Side-chain swaps in a minibinder against a DUF722 domain-containing protein

Sequence of the target, a DUF722 domain-containing protein: MSKRLRQAHYKLIEDELRYYHSTKKEMLEKRANIVMGSMHQEFRDENQGGSSSGQISNEVEQRVMLLQMDREIQRMSNTVRAIDTVLSTLSDEDKQLVHFRYWDRSRPTWTWIACKLNISESTAKRKRKEIIYKIAERLGY

Sequence of the starting binder: KKKKKKKKVIKQLKNLIELLDLFVEYVKTEKEDKDNDNKEDLKEIKDDAKLIISVVKFFLKFYEKVYEDD

Predicted complex (target, then binder):
Amino acid sequence: MSKRLRQAHYKLIEDELRYYHSTKKEMLEKRANIVMGSMHQEFRDENQGGSSSGQISNEVEQRVMLLQMDREIQRMSNTVRAIDTVLSTLSDEDKQLVHFRYWDRSRPTWTWIACKLNISESTAKRKRKEIIYKIAERLGY
Amino acid sequence: KKKKKKKKVIKQLKNLIELLDLFVEYVKTEKEDKDNDNKEDLKEIKDDAKLIISVVKFFLKFYEKVYEDD
């Protein structure tokens, strides 16, 4: 809590919270595509015995693409996991704060959120900041 | 050859289980993201997927035991 967080990182974490469900779904889709690709490759390997020199060039290109996809999935997973961990430590009230602030489609004002949770606007904004700093700490910011 | 073919079948069944697990997590995330209109339907879909996973896992264990000594 004592470590200062750059404004750019603060806003980045708020964006990650806003898109948390979308990021999680995208990560799961990318994982599924890799598994389906692996299943398809197993069928092709069973029908063919070996590789040729032209096959080797395609295999290197395919390996580079798989490594890039793995890094993307790892980044998304690290972000989702950091948010999940912090959420799991929150009270039901603080979870509701996150929901109203970042996931409620009505985009309620701070005044409405504070009233709904029976706290001051000042307290609600402080709790939000504390949550962002916890996520930043887990991401190594 | 025969042992390698058994390993490939077991690997494909494990891949299928992973796909079903990913599908269950996707449905769960969709429930969390959506308004309440479809939550009961999504829960039923998730529970059905879990049943399918259990059936596939049962057959995987059976297949592994039958071909353990072959």

All structures and binding outcomes reported here were computed, and none was measured.

1. The first mutant carried valine in place of Leu16 and glutamate in place of Tyr26, both in the binder's first helix. Leu16 had only grazed the target's Met39, whereas Tyr26 had packed against its Lys25, Leu28 and Glu29 and hydrogen-bonded to Glu29. According to the structural model, the swaps greatly decreased binding, and the starting design remained the template. No reliable complex emerged, plausibly because an acid beside the target's Glu29 replaced a well-packed ring.

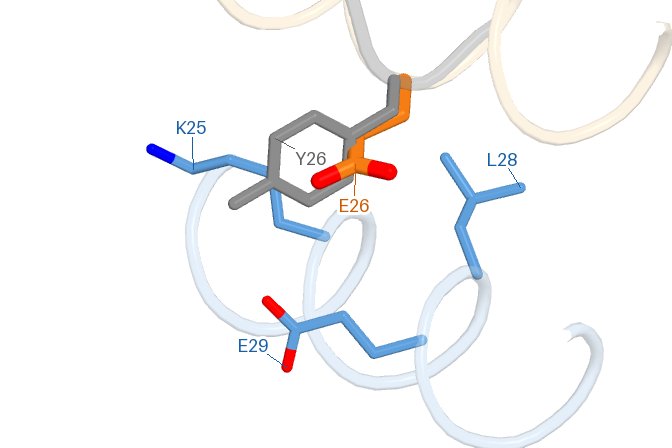
Glutamate in place of Tyr26, overlaid on the earlier pose near target Lys25, Leu28 and Glu29, with the old side chain gray, the new one orange and target residues blue. The close-ups each come from a single predicted structure, whose polar contacts are dashed; the description keeps to bonds found in a majority of the models.

2. Arginine in place of Tyr26 was combined with aspartate in place of Glu30, a first-helix residue salt-bridged to the target's Lys25. The model indicated a much weaker interface, and the template stood. The binder could not be placed with confidence. Arginine might have complemented the target's Glu29, but losing the ring or shortening the acid may have outweighed this.

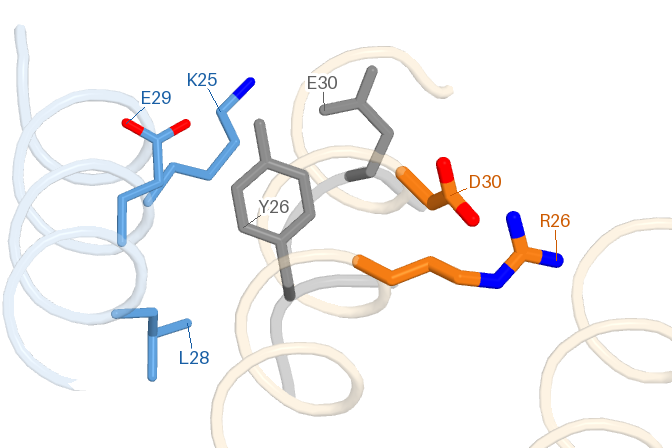
Arginine in place of Tyr26 and aspartate in place of Glu30, overlaid on the earlier pose near target Lys25, Leu28 and Glu29.

3. The first helix received isoleucine in place of Leu22, which had rested on the target's Arg31 and Ala32, and aspartate in place of Glu32, which had brushed its His21 and Lys24. What followed was a predicted enhancement of binding, and this mutant became the template. Ile22 kept leucine's contacts and also reached the target's Leu28, while Asp32 stayed marginal. Fuller hydrophobic packing was a likely cause, although neither swap was tested alone.

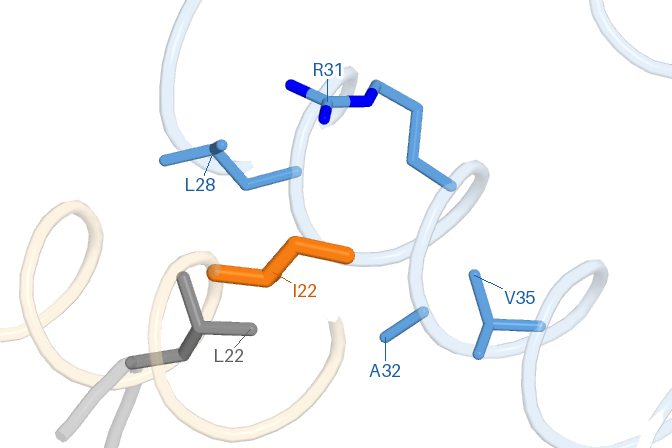
Isoleucine in place of Leu22, with target Leu28, Arg31, Ala32 and Val35.

4. This mutant had phenylalanine in place of Leu19 and arginine in place of Glu25, both in the first helix. Leu19 had packed on the target's Ala32 and Met36; Glu25 had lain against its Lys24 and Leu28, forming a salt bridge with the lysine. Modelled binding decreased sharply, and the template was retained. The pose was uncertain, but reversing the charge beside the target's Lys24 may have turned attraction into repulsion.

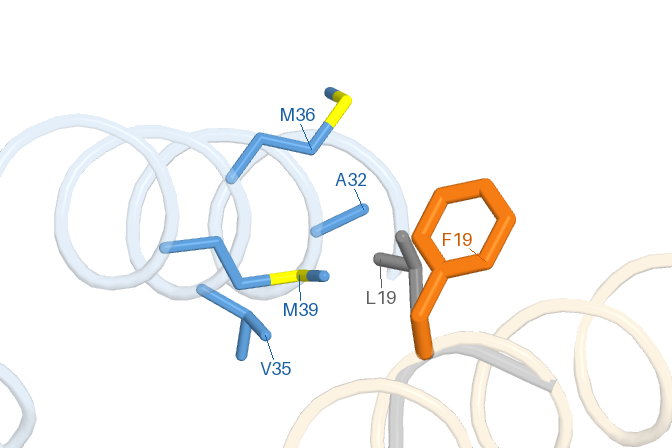
Phenylalanine in place of Leu19, overlaid on the earlier pose near target Ala32, Val35, Met36 and Met39.

5. Tyrosine in place of Gln12 accompanied glutamine in place of Ile22. From the first helix, Gln12 had packed on the target's Met39 and Glu42 and hydrogen-bonded to the Met39 backbone. The model said the swaps severely weakened the interface, so neither was kept. No dependable pose was found. Loss of the hydrogen bond, or a polar amide on the greasy patch around the target's Leu28 and Ala32, could have been responsible.

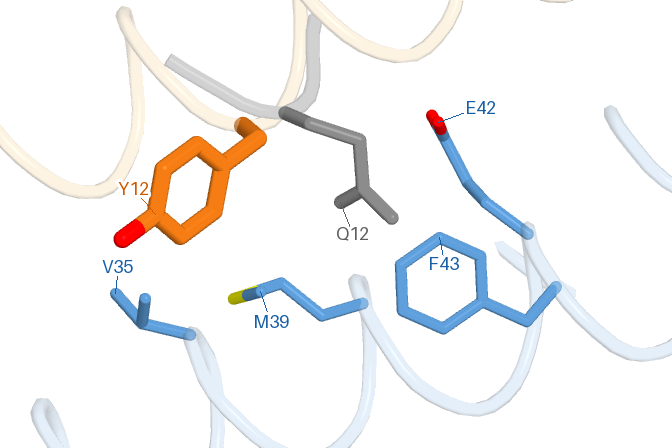
Tyrosine in place of Gln12, with target Val35, Met39, Glu42 and Phe43.

6. The binder was given leucine in place of Glu25, the partner of the target's Lys24, and serine in place of Lys34, a loop residue without lasting target contact. No net effect on binding was predicted, and the template was unchanged. Leu25 gave up the salt bridge but still packed on the target's Leu28, and Ser34 made no stable contact. The bridge therefore appeared dispensable when hydrophobic packing remained.

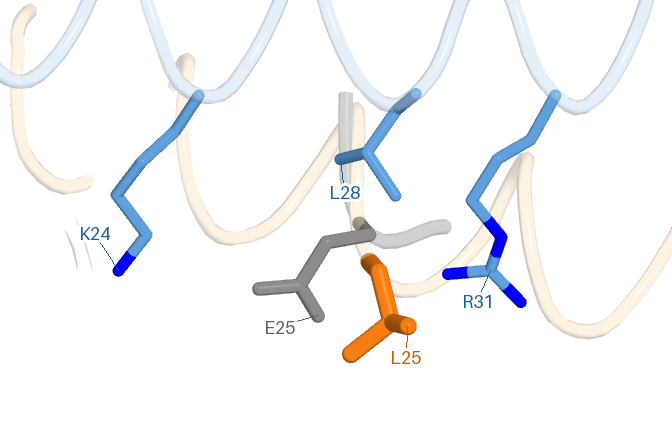
Leucine in place of Glu25, with target Lys24, Leu28 and Arg31.

7. Tyrosine in place of Glu18, which had leaned from the first helix onto the target's Val35, was paired with aspartate in place of Glu25. According to the model, binding fell steeply, and the template stayed. With no trustworthy pose, the cause was unclear. The ring may have been too bulky, or aspartate too short and polar to cover the target's Leu28.

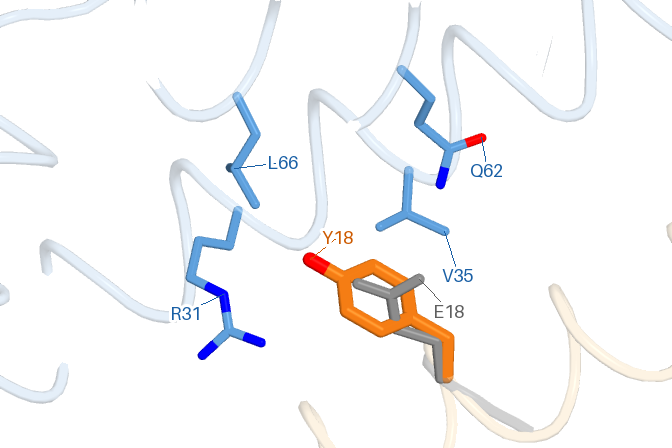
Tyrosine in place of Glu18, overlaid on the earlier pose near target Arg31, Val35, Gln62 and Leu66.

8. This mutant carried isoleucine in place of Lys6 in the first helix and glutamate in place of Lys46 in the second. Neither lysine had touched the target consistently. The model indicated a stronger interface, and the mutant became the template. The new residues also stayed clear of the target, and the binder's Lys11 stopped packing on target Glu42, so contacts did not explain the gain. Reduced positive charge might have helped indirectly.

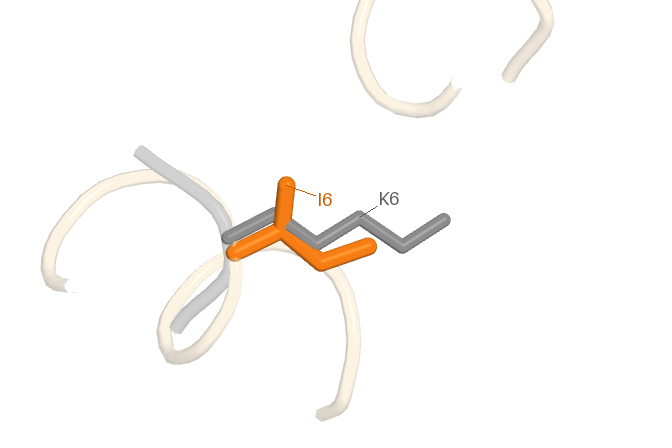
Isoleucine in place of Lys6, with no target residue near enough to draw.

9. The binder was changed by asparagine in place of both Tyr26 and Asp35. The tyrosine had covered the target's Lys25, Leu28 and Glu29, while Asp35, in the loop, had skimmed its His99 and Arg105. A large impairment of binding was predicted, and the template was kept. The binder adopted another pose, in which neither asparagine held a steady contact, suggesting that the tyrosine had helped anchor the original one.

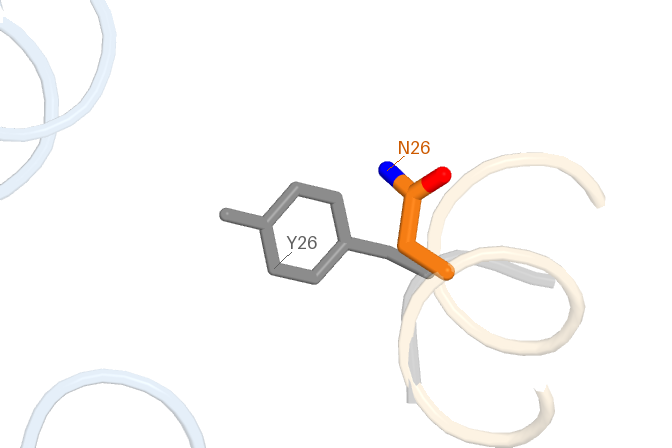
Asparagine in place of Tyr26, with the old binder overlaid on the new pose and no target residue near enough to draw.

10. The first helix took aspartate in place of Asn15, which had packed on the target's Met39, and phenylalanine in place of Glu30, bridged to its Lys25. In the structural model, binding decreased greatly, so both swaps were dropped. Asp15 touched the target's Val35 and Met39 but lay near the like-charged Glu42, and Phe30 met its Lys25 without a salt bridge. The binder's Gln12 also lost its hydrogen bond and packing. Poorer charge matching probably contributed.

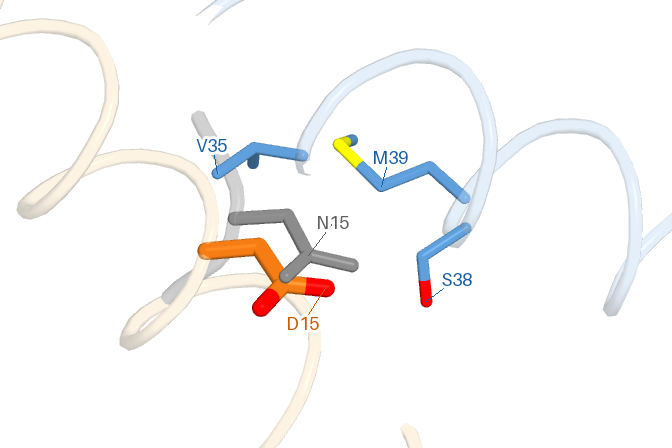
Aspartate in place of Asn15, with target Val35, Ser38 and Met39.

11. Tyrosine in place of Ile22 came with tryptophan in place of Thr29, a first-helix residue nestled against the target's His21, Lys24 and Lys25. The model said the interface was far weaker, and the template stood. No convincing complex formed, perhaps because large rings crowded positions where compact side chains had fitted.

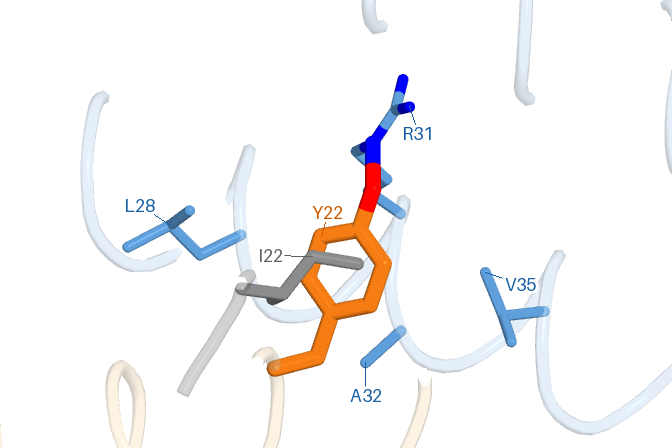
Tyrosine in place of Ile22, with target Leu28, Arg31, Ala32 and Val35.

12. The binder received glycine in place of Ile22, which had packed on the target's Leu28, Arg31 and Ala32, and tyrosine in place of the peripheral Asp35. The predicted consequence was severe impairment, and neither swap was kept. In a different pose, Gly22 made no steady contact and Tyr35 lay on the target's Gln96, Phe100 and Lys116. Glycine offers no side chain and destabilizes helices, which may have undone the original fit.

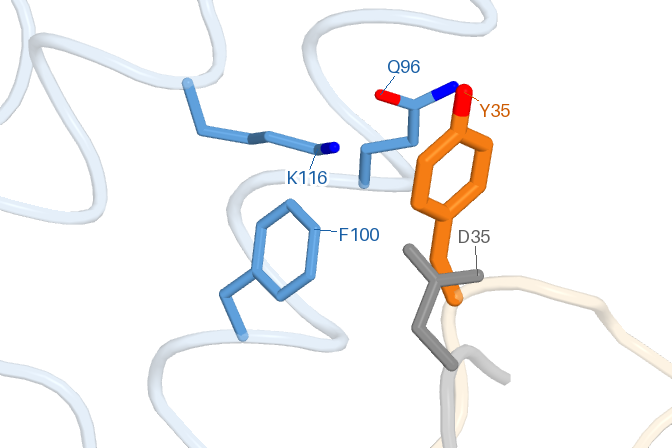
Tyrosine in place of Asp35, with target Gln96, Phe100 and Lys116 and the old binder overlaid on the new pose.

13. Tyrosine in place of Ile22 returned, now with leucine in place of Thr29, the neighbor of the target's His21, Lys24 and Lys25. According to the model, binding dropped substantially, and the template remained. Tyr22 kept isoleucine's partners and the binder's Asn15 gained target Val35. However, Leu29 missed the target's His21, and the binder's Asp33 lost both that histidine and its salt bridge to target Lys25. The added bulk may have lifted this end of the helix.

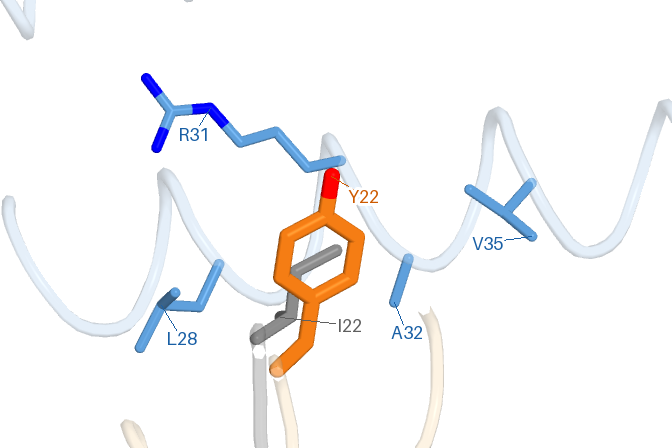
Tyrosine in place of Ile22, beside target Leu28, Arg31, Ala32 and Val35.

14. The same positions received valine in place of Ile22 and aspartate in place of Thr29. The model indicated a greatly weakened interface, leaving the template as it was. The pose was unreliable. Valine may have underfilled the space by the target's Leu28, or aspartate may have packed less well than threonine despite the nearby target lysines.

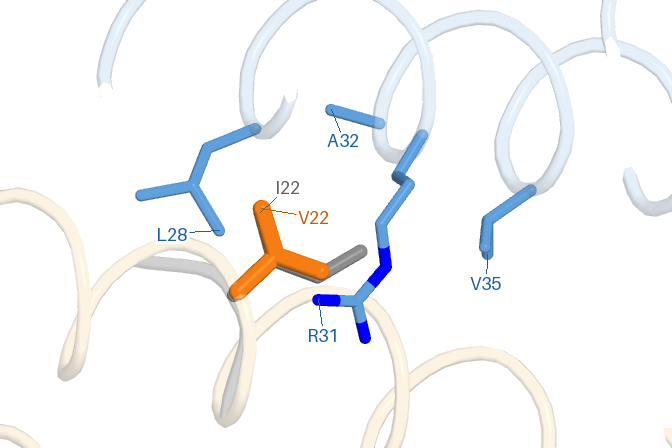
Valine in place of Ile22, overlaid on the earlier pose near target Leu28, Arg31, Ala32 and Val35.

15. The binder was changed by alanine in place of Lys8 and phenylalanine in place of Leu19. Lys8, early in the first helix, had grazed the target's Glu42 and Glu46, and Leu19 had packed on its Ala32, Val35 and Met36. Essentially no net effect was predicted, and the template was retained. Ala8 only brushed target Glu46, while Phe19 held target Ala32 and Met36 but lost Val35. This apparent tolerance pointed to Arg25 as the likelier liability in mutant 4.

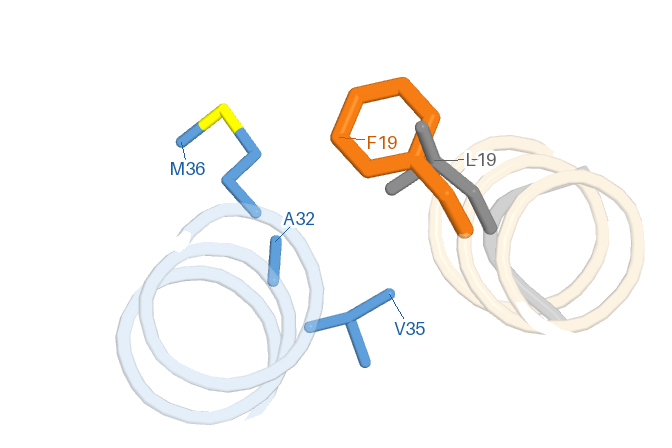
Phenylalanine in place of Leu19, with target Ala32, Val35 and Met36.

16. Glutamate was put in place of both Tyr26 and Asp33. The latter, late in the first helix, had packed on the target's His21 and formed a salt bridge with its Lys25. According to the structural model, binding decreased sharply, and the swaps were discarded. No credible pose resulted. Because position 33 kept its charge, loss of the tyrosine was again the likelier cause.

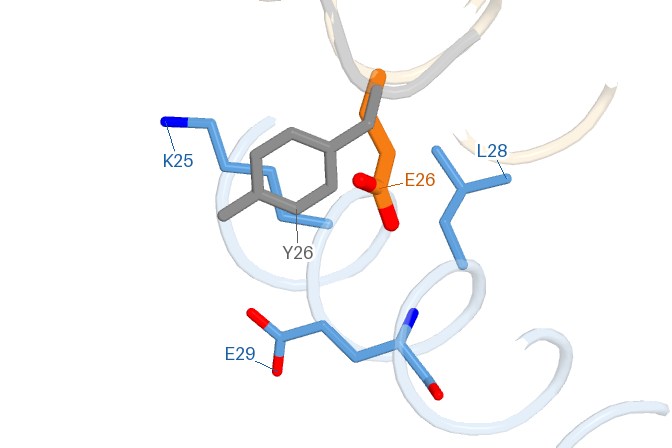
Glutamate in place of Tyr26, overlaid on the earlier pose near target Lys25, Leu28 and Glu29.

17. This mutant had phenylalanine in place of Lys8, which had barely reached the target's Glu42 and Glu46, and leucine in place of Asn15, which had rested on its Met39. The model said the swaps strengthened the interface, and the mutant became the template. Phe8 packed on the target's Glu42, Phe43 and Glu46, and Leu15 on its Val35, Ser38 and Met39, although the binder's Gln12 stopped packing on Glu42. Together they probably buried more nonpolar surface.

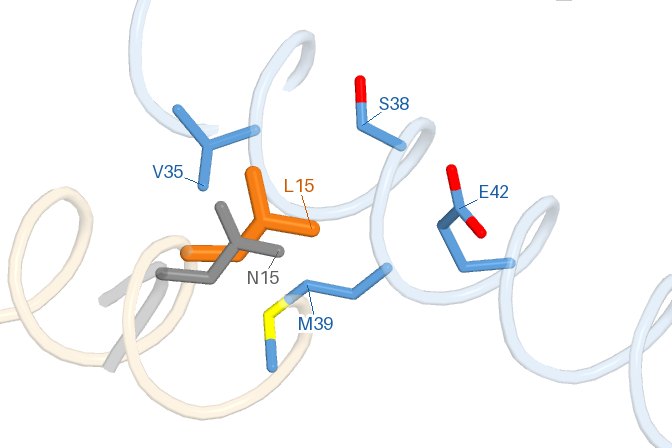
Leucine in place of Asn15, with target Val35, Ser38, Met39 and Glu42.

18. The binder received histidine in place of Gln12, which had hydrogen-bonded to and packed on the target's Met39, and aspartate in place of Glu18, which had touched its Val35. Impaired binding was predicted, and the template stayed. Both new residues made only glancing contact, the hydrogen bond vanished, and the binder's Leu15 lost target Ser38. The longer, flexible originals apparently reached the target better.

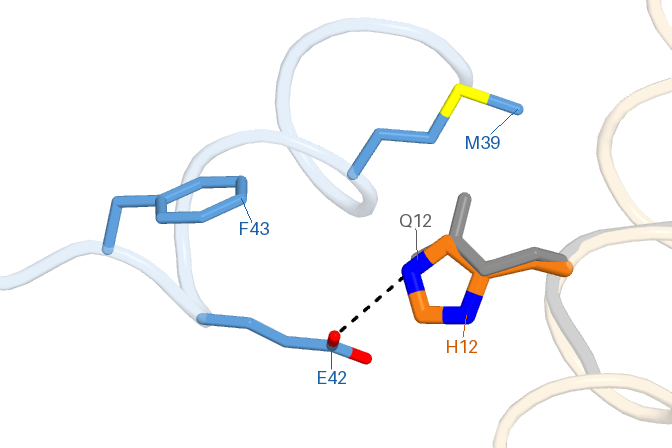
Histidine in place of Gln12, with target Met39, Glu42 and Phe43.

19. Tyrosine in place of Leu15, which had covered the target's Val35, Ser38 and Met39, was combined with arginine in place of Tyr26. According to the model, binding decreased greatly, and the template was kept. The complex could not be modelled confidently. Losing Tyr26 may have sufficed, so the effect of Tyr15 remained unknown.

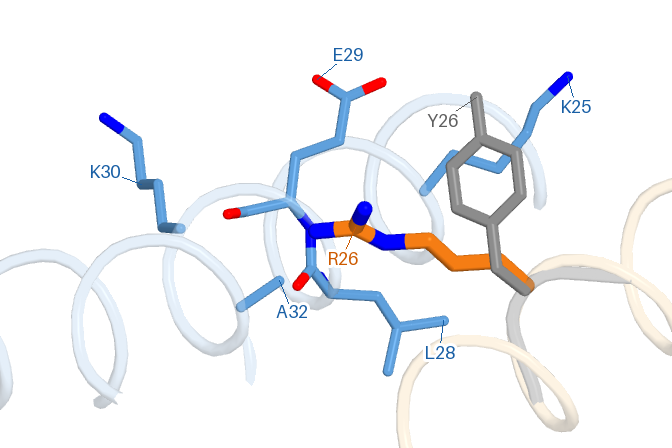
Arginine in place of Tyr26, overlaid on the earlier pose near target Lys25, Leu28, Glu29, Lys30 and Ala32.

The best design was mutant 17, which combined Ile6, Phe8, Leu15, Ile22, Asp32 and Glu46. It was predicted to bind far better than the starting design, through a confidently modelled interface.

Its sequence was: KKKKKIKFVIKQLKLLIELLDIFVEYVKTEKDDKDNDNKEDLKEIEDDAKLIISVVKFFLKFYEKVYEDD

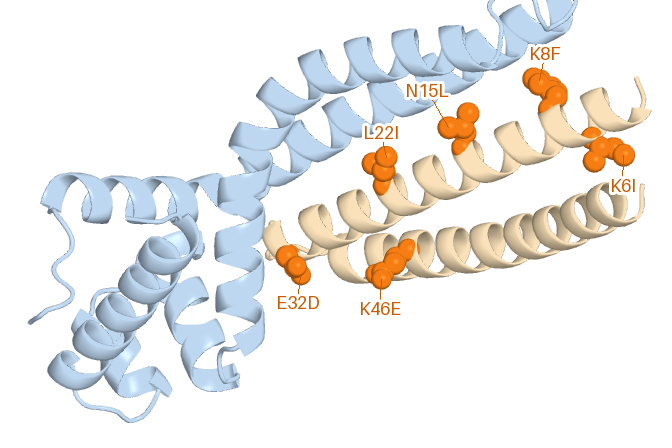
The final complex, with the target pale blue, the binder pale orange and side chains differing from the start shown as orange spheres.

The predictions favored a binder whose first helix lay along the target from His21 to Glu46, with an aromatic ring at binder position 8 against target Phe43, leucine at 15 over Val35 and Met39, leucine or phenylalanine at 19 on Ala32 and Met36, and isoleucine at 22 on Leu28, Arg31 and Ala32. They also favored keeping the binder's Tyr26 on target Lys25, Leu28 and Glu29, its Gln12 bonded to the target's Met39 backbone, and its Glu18 and compact Thr29. Salt bridges joined the binder's Glu30 and Asp33 to target Lys25 and its Lys11 to target Glu42, while position 25 accepted glutamate or leucine.

Since swaps came in pairs, individual effects remained inferences. With that caveat, the predictions disfavored replacing the binder's Tyr26, putting small, polar or aromatic residues at 22, enlarging or charging 29, shortening the acid at 18 or 25, and placing like charges beside the target's Lys24 or Glu42.